Client: The target is the DUF3572 domain-containing protein from Rhodospirillum rubrum: MAPRSSLTPPDAAQALALRALTEIAGDDDLLGRFLVQTGCGPDALRRRITDPAFLGAVLDFILESDATVTRIALALDVPPGRLATARSLLPGATPEGSP

The starting antibody Fv, numbered sequentially along each chain, is: VH: EVKLEESGGGLVQPGGSMKLSCAASGFDISIFKMDWVRQSPEKGLEWVAEINIGAHNYAIHYAESVKGRFTVSRDDSKSSVYLQMNSLRAEDTGIYYCSGVALSYWGQGTLVTVSA VL: QVVLTQSPGIMSASPGEKVTITCSASSSVNSMYWFQQKPGTSPKLWIYSTSNLASGVPARFRGSGSGTSYSLTISRMEAEDAATYYCQQSSNGIRTFGGGTKLEIK

Co-folded model of the target and the binder:
Amino acid sequence: MAPRSSLTPPDAAQALALRALTEIAGDDDLLGRFLVQTGCGPDALRRRITDPAFLGAVLDFILESDATVTRIALALDVPPGRLATARSLLPGATPEGSP
Amino acid sequence: EVKLEESGGGLVQPGGSMKLSCAASGFDISIFKMDWVRQSPEKGLEWVAEINIGAHNYAIHYAESVKGRFTVSRDDSKSSVYLQMNSLRAEDTGIYYCSGVALSYWGQGTLVTVSA
Amino acid sequence: QVVLTQSPGIMSASPGEKVTITCSASSSVNSMYWFQQKPGTSPKLWIYSTSNLASGVPARFRGSGSGTSYSLTISRMEAEDAATYYCQQSSNGIRTFGGGTKLEIK
Repeated sequence: MAPRSSLTPPDAAQALALRALTEIAGDDDLLGRFLVQTGCGPDALRRRITDPAFLGAVLDFILESDATVTRIALALDVPPGRLATARSLLPGATPEGSP
Repeated sequence: EVKLEESGGGLVQPGGSMKLSCAASGFDISIFKMDWVRQSPEKGLEWVAEINIGAHNYAIHYAESVKGRFTVSRDDSKSSVYLQMNSLRAEDTGIYYCSGVALSYWGQGTLVTVSA
Repeated sequence: QVVLTQSPGIMSASPGEKVTITCSASSSVNSMYWFQQKPGTSPKLWIYSTSNLASGVPARFRGSGSGTSYSLTISRMEAEDAATYYCQQSSNGIRTFGGGTKLEIK
């Protein structure tokens, strides 16, 4: 299906997470930390990028550090809160207040 | 199956020019930066150049030894990366590899020989 | 630009011996990558982000280090481990490799 200019909220969340991943992938240090945290080897990355649960893990990585949130939000030209909202729309999101 | 295939190497005289190509299959190169790395018996592995993705305005970095003489480029619609080499010198002789995804994928390499 | 110095340049080890290869950086780096290369083949990513084994790498390999001092260790040498090992770092878009360590089986 061809992309539309207006995506559903889950589709927009996946697109945003992929954009965030491309920011990470363009910075070797950040990519290395992401791969370590997620347990995703570099050779598996190309297969995982189409998995919405994996894209949720991208946002989890970013959201663990205020510095990373700030950096990625600036690079993507979005409000920092947009990253947290996008996370809530992807598989594997933890309900608010857990643990 | 991921495959990177370099081509375009061969014999060239000092001062000459040559263009290398790298064709990728089995993954979407448009979301990964790509590198050229060369190898010679004298210097071992030597990074040559990197080209980032469109989201990073195709930012490019070169090793100091090739800056001003080499130009890296990419055409994501053709899943390809290129290395234009000008003003070639004997010390540019070596096997040239295309590599991507934090250097986790490598091609077989293409031999460039710069000799009078 | 960061210069990586590997030591030793060449070494031999008997089966079952512990092997340690070192990589010293001219200035502090955030992580180190290691590559294995056998004659006539392309380099293979072996260890990424200092201590993580790439896919298919035997558990006898270990990477460690920080700052300017990094190492690759094989707990028990096997004949198939004979190869050349290179360390590599990336800083501000500039990558550099160590000179390599040729590891031979006795």

Consultant: All structures and binding effects here come from computation, not measurement.

Client: The first trial is light p.Tyr48Trp. This framework tyrosine rests against target Gly41 and Pro42. What happens?

Consultant: Predicted affinity increases, and the replacement is kept. Tryptophan holds those contacts and also reaches target Leu35, Val36 and Cys40. Its larger ring probably covers more of this hydrophobic patch.

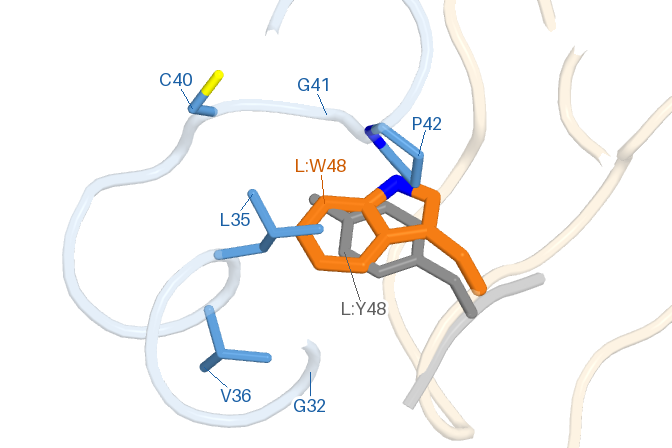
Light p.Tyr48Trp near target Leu35, Val36, Cys40, Gly41 and Pro42, with the old side chain gray, the new one orange and target residues blue. Only one of the repeated predictions is pictured each time, with dashes for its possible hydrogen bonds; the description keeps to bonds found in a majority of the models.

Client: What about heavy p.Phe27Trp + p.Phe32Leu, in CDR-H1? Both phenylalanines touch target Arg46, and Phe32 also meets target Leu45.

Consultant: Predicted affinity is much lower than for the best design so far. No reliable pose emerges, and this trial cannot separate the two effects.

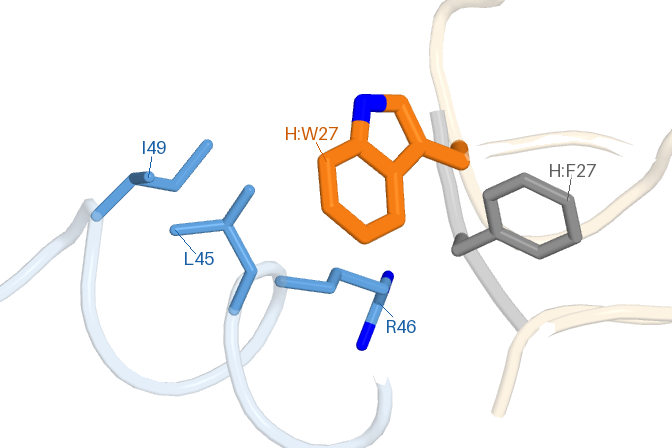
Heavy p.Phe27Trp with target Leu45, Arg46 and Ile49.

Client: Next is heavy p.His56Thr + p.Ser104Ile. His56, in CDR-H2, hydrogen-bonds to the backbone of target Thr22 and Glu23 and touches target Gly26. Ser104, in CDR-H3, lies against target Pro42 and Asp43.

Consultant: The pair is predicted to impair binding severely, leaving the pose uncertain. Threonine may be too short to reach that backbone, or isoleucine may crowd its neighbors.

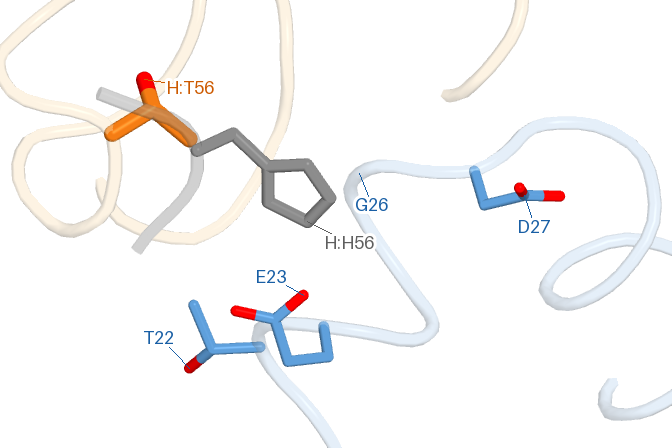
Heavy p.His56Thr with target Thr22, Glu23, Gly26 and Asp27.

Client: And heavy p.Phe27Glu + p.Ser104Arg? Phe27 leans on target Arg46, and Ser104 on target Pro42 and Asp43.

Consultant: Predicted affinity is about the same, so neither is kept. The pose shifts: Glu27 meets target Asp43, Arg104 only grazes target Gly32 and Leu35, and heavy Asp28 forms a salt bridge with target Arg46. Heavy Val2 and Phe32 lose that arginine, so gains and losses may cancel.

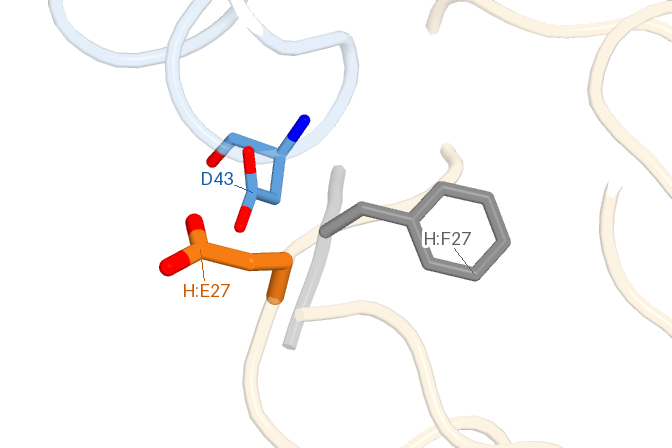
Heavy p.Phe27Glu with target Asp43, the old binder superimposed on the new pose.

Client: How does heavy p.Asn52Asp fare? This CDR-H2 asparagine hydrogen-bonds to the backbone of target Gly26.

Consultant: Predicted affinity decreases. Aspartate makes no lasting target contact, although heavy Lys33 picks up a bond to that backbone. Unlike asparagine, aspartate cannot donate a hydrogen bond to a carbonyl, which may explain the loss.

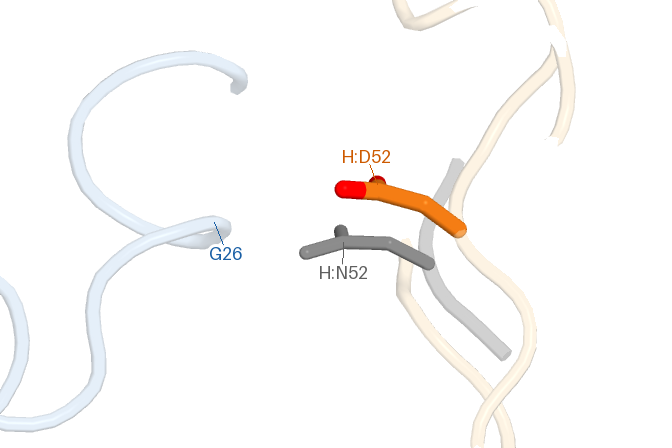
Heavy p.Asn52Asp with target Gly26.

Client: Consider light p.Asn30Asp, in CDR-L1. The asparagine touches and hydrogen-bonds to target Asp29.

Consultant: Predicted affinity is lower. The hydrogen bond gives way to two neighboring negative charges, which presumably repel.

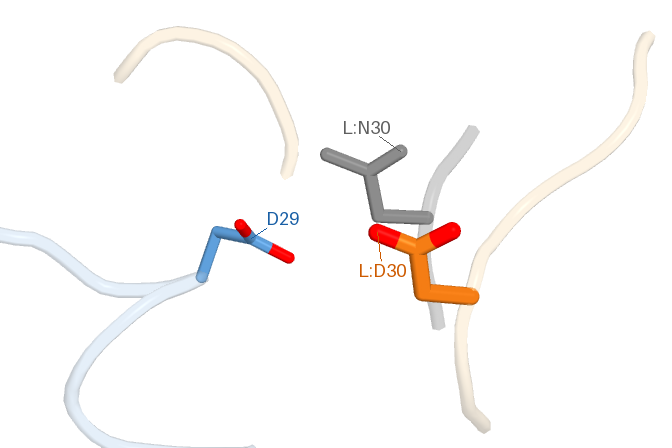
Light p.Asn30Asp with target Asp29.

Client: What does heavy p.Lys33Arg do? This CDR-H1 lysine forms a salt bridge with target Asp28.

Consultant: It is predicted to impair binding greatly. Yet arginine retains the bridge and presses against target Gly26 and Asp28, while heavy Glu50 no longer sits near that aspartate's like charge. These contacts do not explain the drop.

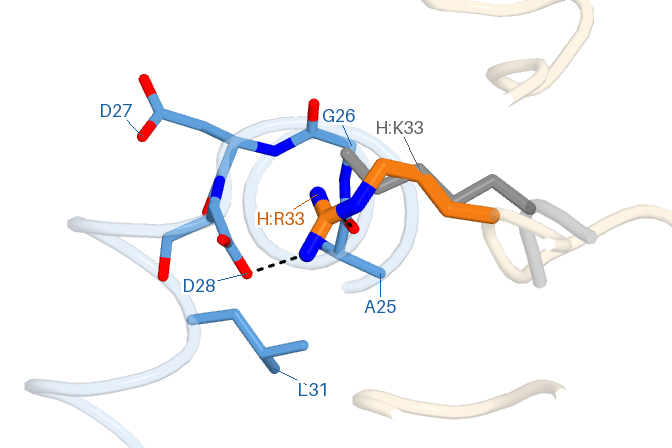
Heavy p.Lys33Arg with target Ala25, Gly26, Asp27, Asp28 and Leu31.

Client: And heavy p.Lys33Asn, at the same bridge to target Asp28?

Consultant: Predicted affinity decreases sharply, with no dependable pose. Asparagine is short and neutral, but charged arginine also fares poorly, so the site seems to need lysine's shape as well as its charge.

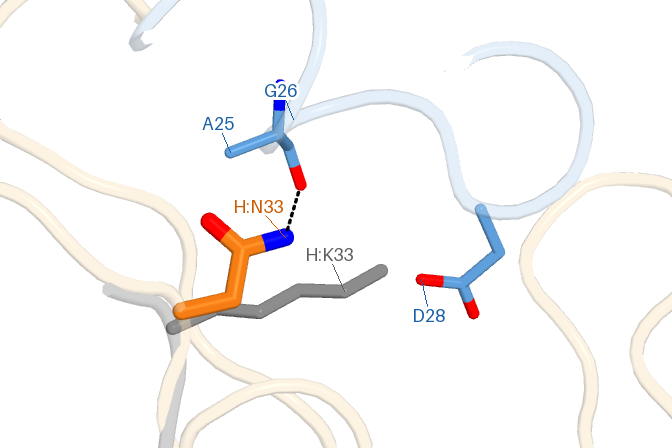
Heavy p.Lys33Asn with target Ala25, Gly26 and Asp28.

Client: Now take heavy p.Phe27Asp + light p.Arg95His. Phe27 contacts target Arg46, while Arg95, in CDR-L3, pairs with the charge of target Asp28.

Consultant: Predicted affinity is far lower. Asp27 gains a salt bridge to target Arg46, but His95 scarcely reaches target Asp28, and heavy Tyr105 loses its hydrogen bond to target Arg46. The broken bridge is a plausible cause, though neither replacement is isolated.

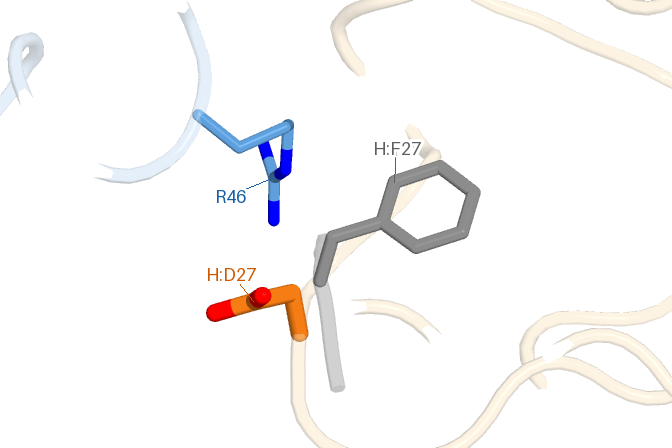
Heavy p.Phe27Asp with target Arg46.

Client: What of heavy p.Ile53Leu + light p.Asn30Lys? Ile53, in CDR-H2, sits against target Thr22, and Asn30 hydrogen-bonds to target Asp29.

Consultant: Together they are predicted to improve binding, and both join light Trp48 in the best design so far. Leucine still touches target Thr22, and lysine forms a salt bridge with target Asp29. Charge pairing would fit the opposite result with aspartate at light 30, but leucine may also contribute.

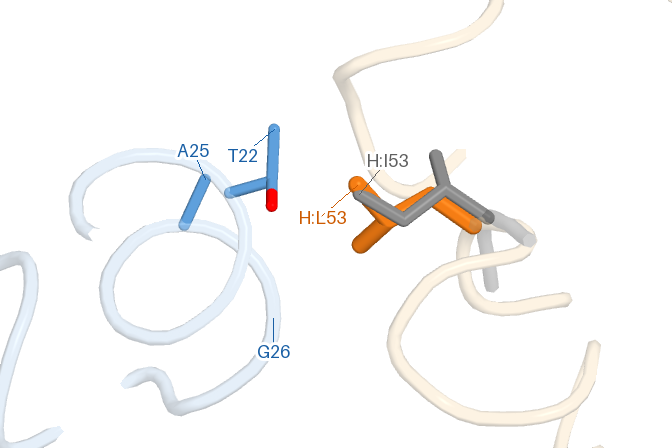
Heavy p.Ile53Leu with target Thr22, Ala25 and Gly26.

Client: Next comes heavy p.Asn52Gln. The asparagine now both rests on target Gly26 and bonds to its backbone.

Consultant: Predicted affinity decreases markedly. Glutamine preserves both interactions, but heavy Ala55 loses target Thr22, and heavy Val101 and Ala102 lose target Pro42. The longer side chain may push the antibody out of its close fit.

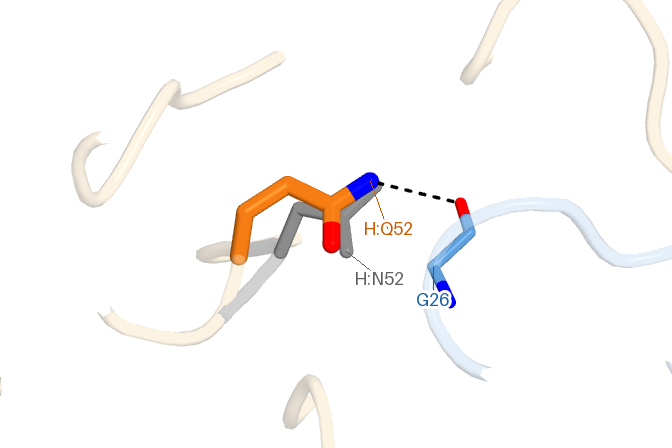
Heavy p.Asn52Gln with target Gly26.

Client: How about heavy p.Lys33Thr + p.Val101Leu? Lys33 touches target Gly26 and bridges to target Asp28. Val101, in CDR-H3, meets target Pro42.

Consultant: The combination has much lower predicted affinity. Leucine adds target Leu45, but threonine only brushes target Ala25 and Gly26, and nearby CDR-H3 residues lose contacts. Removing lysine is the likelier cause given its other replacements, though leucine's own effect is unknown.

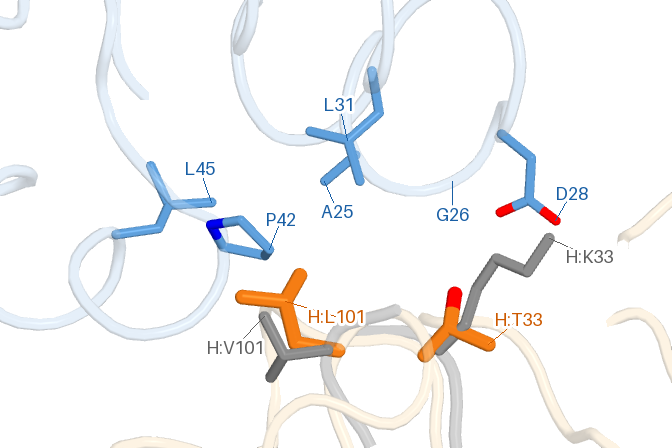
Heavy p.Lys33Thr + p.Val101Leu with target Ala25, Gly26, Asp28, Leu31, Pro42 and Leu45.

Client: And heavy p.Phe32Trp + light p.Asn52Val? Phe32 lies against target Leu45 and Arg46. Light Asn52, in CDR-L2, hardly touches target Val36.

Consultant: A large decrease in affinity is predicted. Tryptophan trades target Arg46 for target Ala25, valine stays peripheral, and heavy Ala102 loses target Pro42. The bulkier ring may disturb the fit, but valine cannot be ruled out.

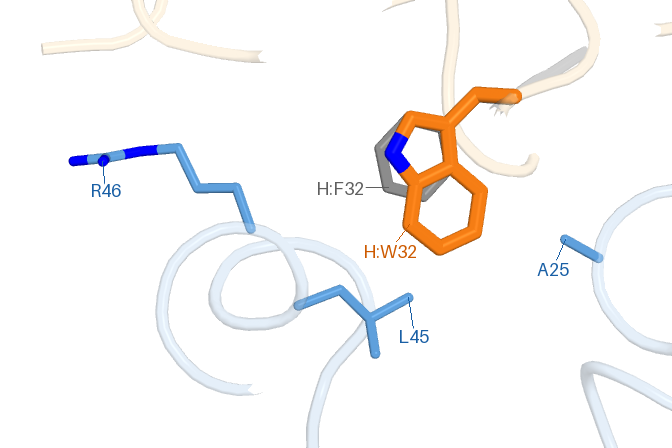
Heavy p.Phe32Trp with target Ala25, Leu45 and Arg46.

Client: What does heavy p.Asn52Asp do in the present design, where asparagine still bonds to target Gly26?

Consultant: This time predicted affinity is far lower. Aspartate again finds no stable contact, and heavy Ala55 and His56 lose interactions with target Thr22. Taken with glutamine, this suggests the position needs a hydrogen-bond donor of asparagine's length.

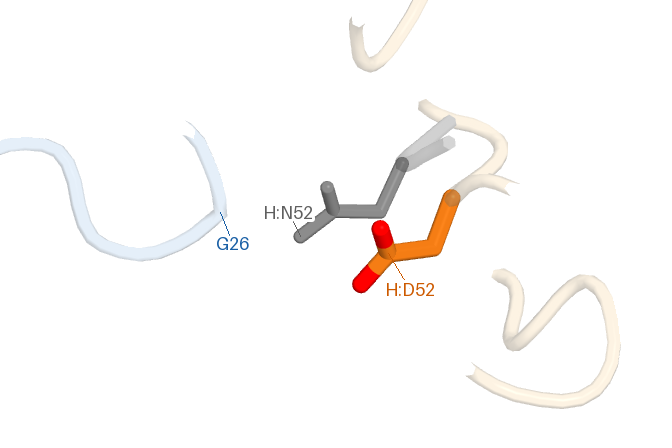
Heavy p.Asn52Asp with target Gly26.

Client: What about heavy p.Phe32Leu alone? The ring contacts target Leu45 and Arg46.

Consultant: It is predicted to impair binding heavily, and no trustworthy pose results. This replacement could therefore account for the earlier loss alongside heavy p.Phe27Trp. Phenylalanine's flat ring probably fits here in a way branched leucine cannot.

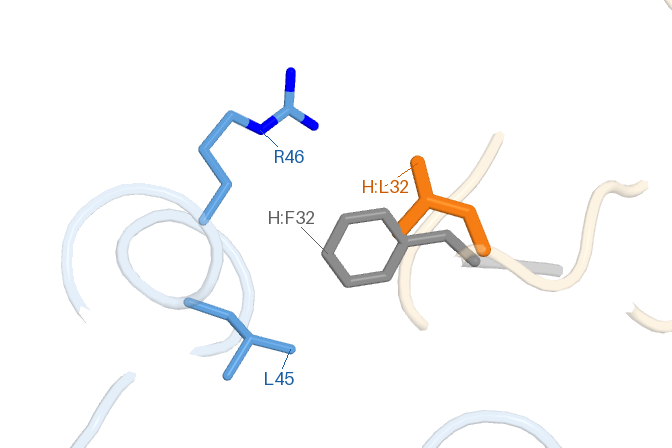
Heavy p.Phe32Leu with target Leu45 and Arg46.

Client: Now light p.Ser49Thr, in CDR-L2. The serine just skims target Val36.

Consultant: Predicted affinity is essentially unchanged, so serine stays. Threonine does settle against target Val36, but one extra methyl group apparently adds too little.

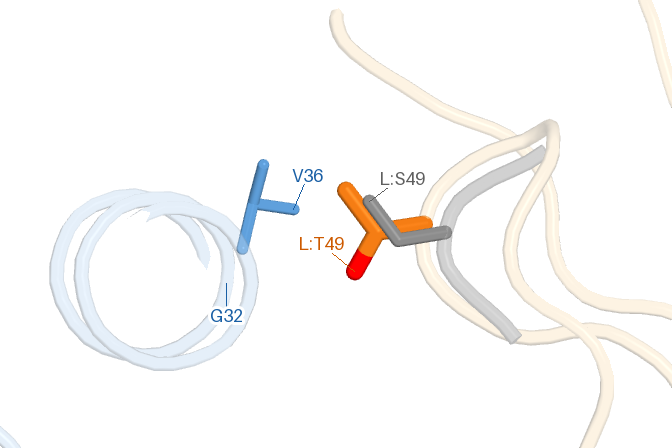
Light p.Ser49Thr with target Gly32 and Val36.

Client: What follows from heavy p.Ala102Leu? This CDR-H3 alanine touches target Pro42.

Consultant: Predicted affinity is higher, making this the best design so far. Leucine keeps target Pro42 and extends to target Asp28 and Leu31, while heavy Lys33 gains a hydrogen bond to the backbone of target Gly26. It likely fills space that alanine leaves open.

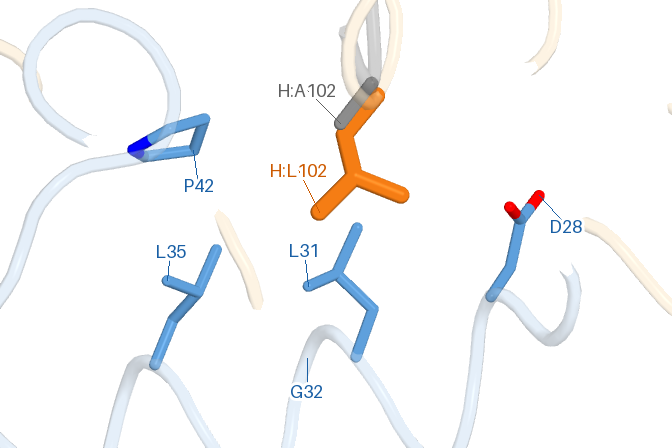
Heavy p.Ala102Leu with target Asp28, Leu31, Gly32, Leu35 and Pro42.

Client: And light p.Ser55Asn? This CDR-L2 serine makes only glancing contact with target Asp43.

Consultant: Predicted affinity holds about level, and the replacement is not kept. Asparagine is equally marginal, probably too far out to matter.

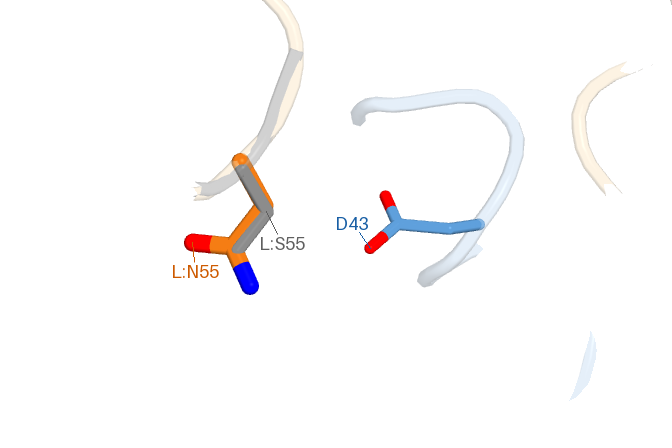
Light p.Ser55Asn with target Asp43.

Client: Which design is best overall?

Consultant: The one with heavy p.Ile53Leu + p.Ala102Leu and light p.Asn30Lys + p.Tyr48Trp. Its predicted affinity is much higher than at the start, and its interface is modelled with confidence.

Its sequence is: VH: EVKLEESGGGLVQPGGSMKLSCAASGFDISIFKMDWVRQSPEKGLEWVAEINLGAHNYAIHYAESVKGRFTVSRDDSKSSVYLQMNSLRAEDTGIYYCSGVLLSYWGQGTLVTVSA VL: QVVLTQSPGIMSASPGEKVTITCSASSSVKSMYWFQQKPGTSPKLWIWSTSNLASGVPARFRGSGSGTSYSLTISRMEAEDAATYYCQQSSNGIRTFGGGTKLEIK

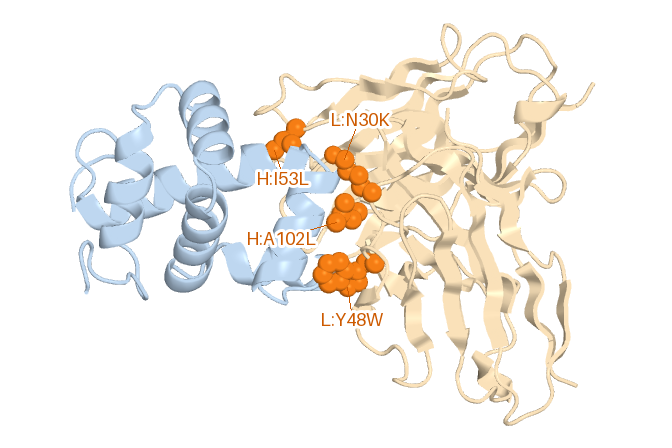
The final complex, with the target pale blue, the binder pale orange and side chains that differ from the start as orange spheres.

Client: So what does this target want from a binder?

Consultant: The predictions favor larger hydrophobic side chains where there is room: tryptophan at light 48 over target Leu35, Val36 and Pro42, and leucine at heavy 102 between target Leu31 and Pro42. They favor positive charge facing the acidic pair, with heavy Lys33 and light Arg95 at target Asp28, and light Lys30 at target Asp29. The evidence is firmest for Lys33, since the other two residues are gained or lost only in paired replacements.

They also favor keeping heavy Asn52 against the backbone of target Gly26, and heavy Phe32 against target Leu45. Heavy His56 and Tyr105 add hydrogen bonds, though neither is tested alone.

The predictions argue against negative charge at light 30 or heavy 52, and against even conservative replacements at heavy 32, 33 and 52. Small changes at light 49 and 55, on the rim, offer no predicted gain.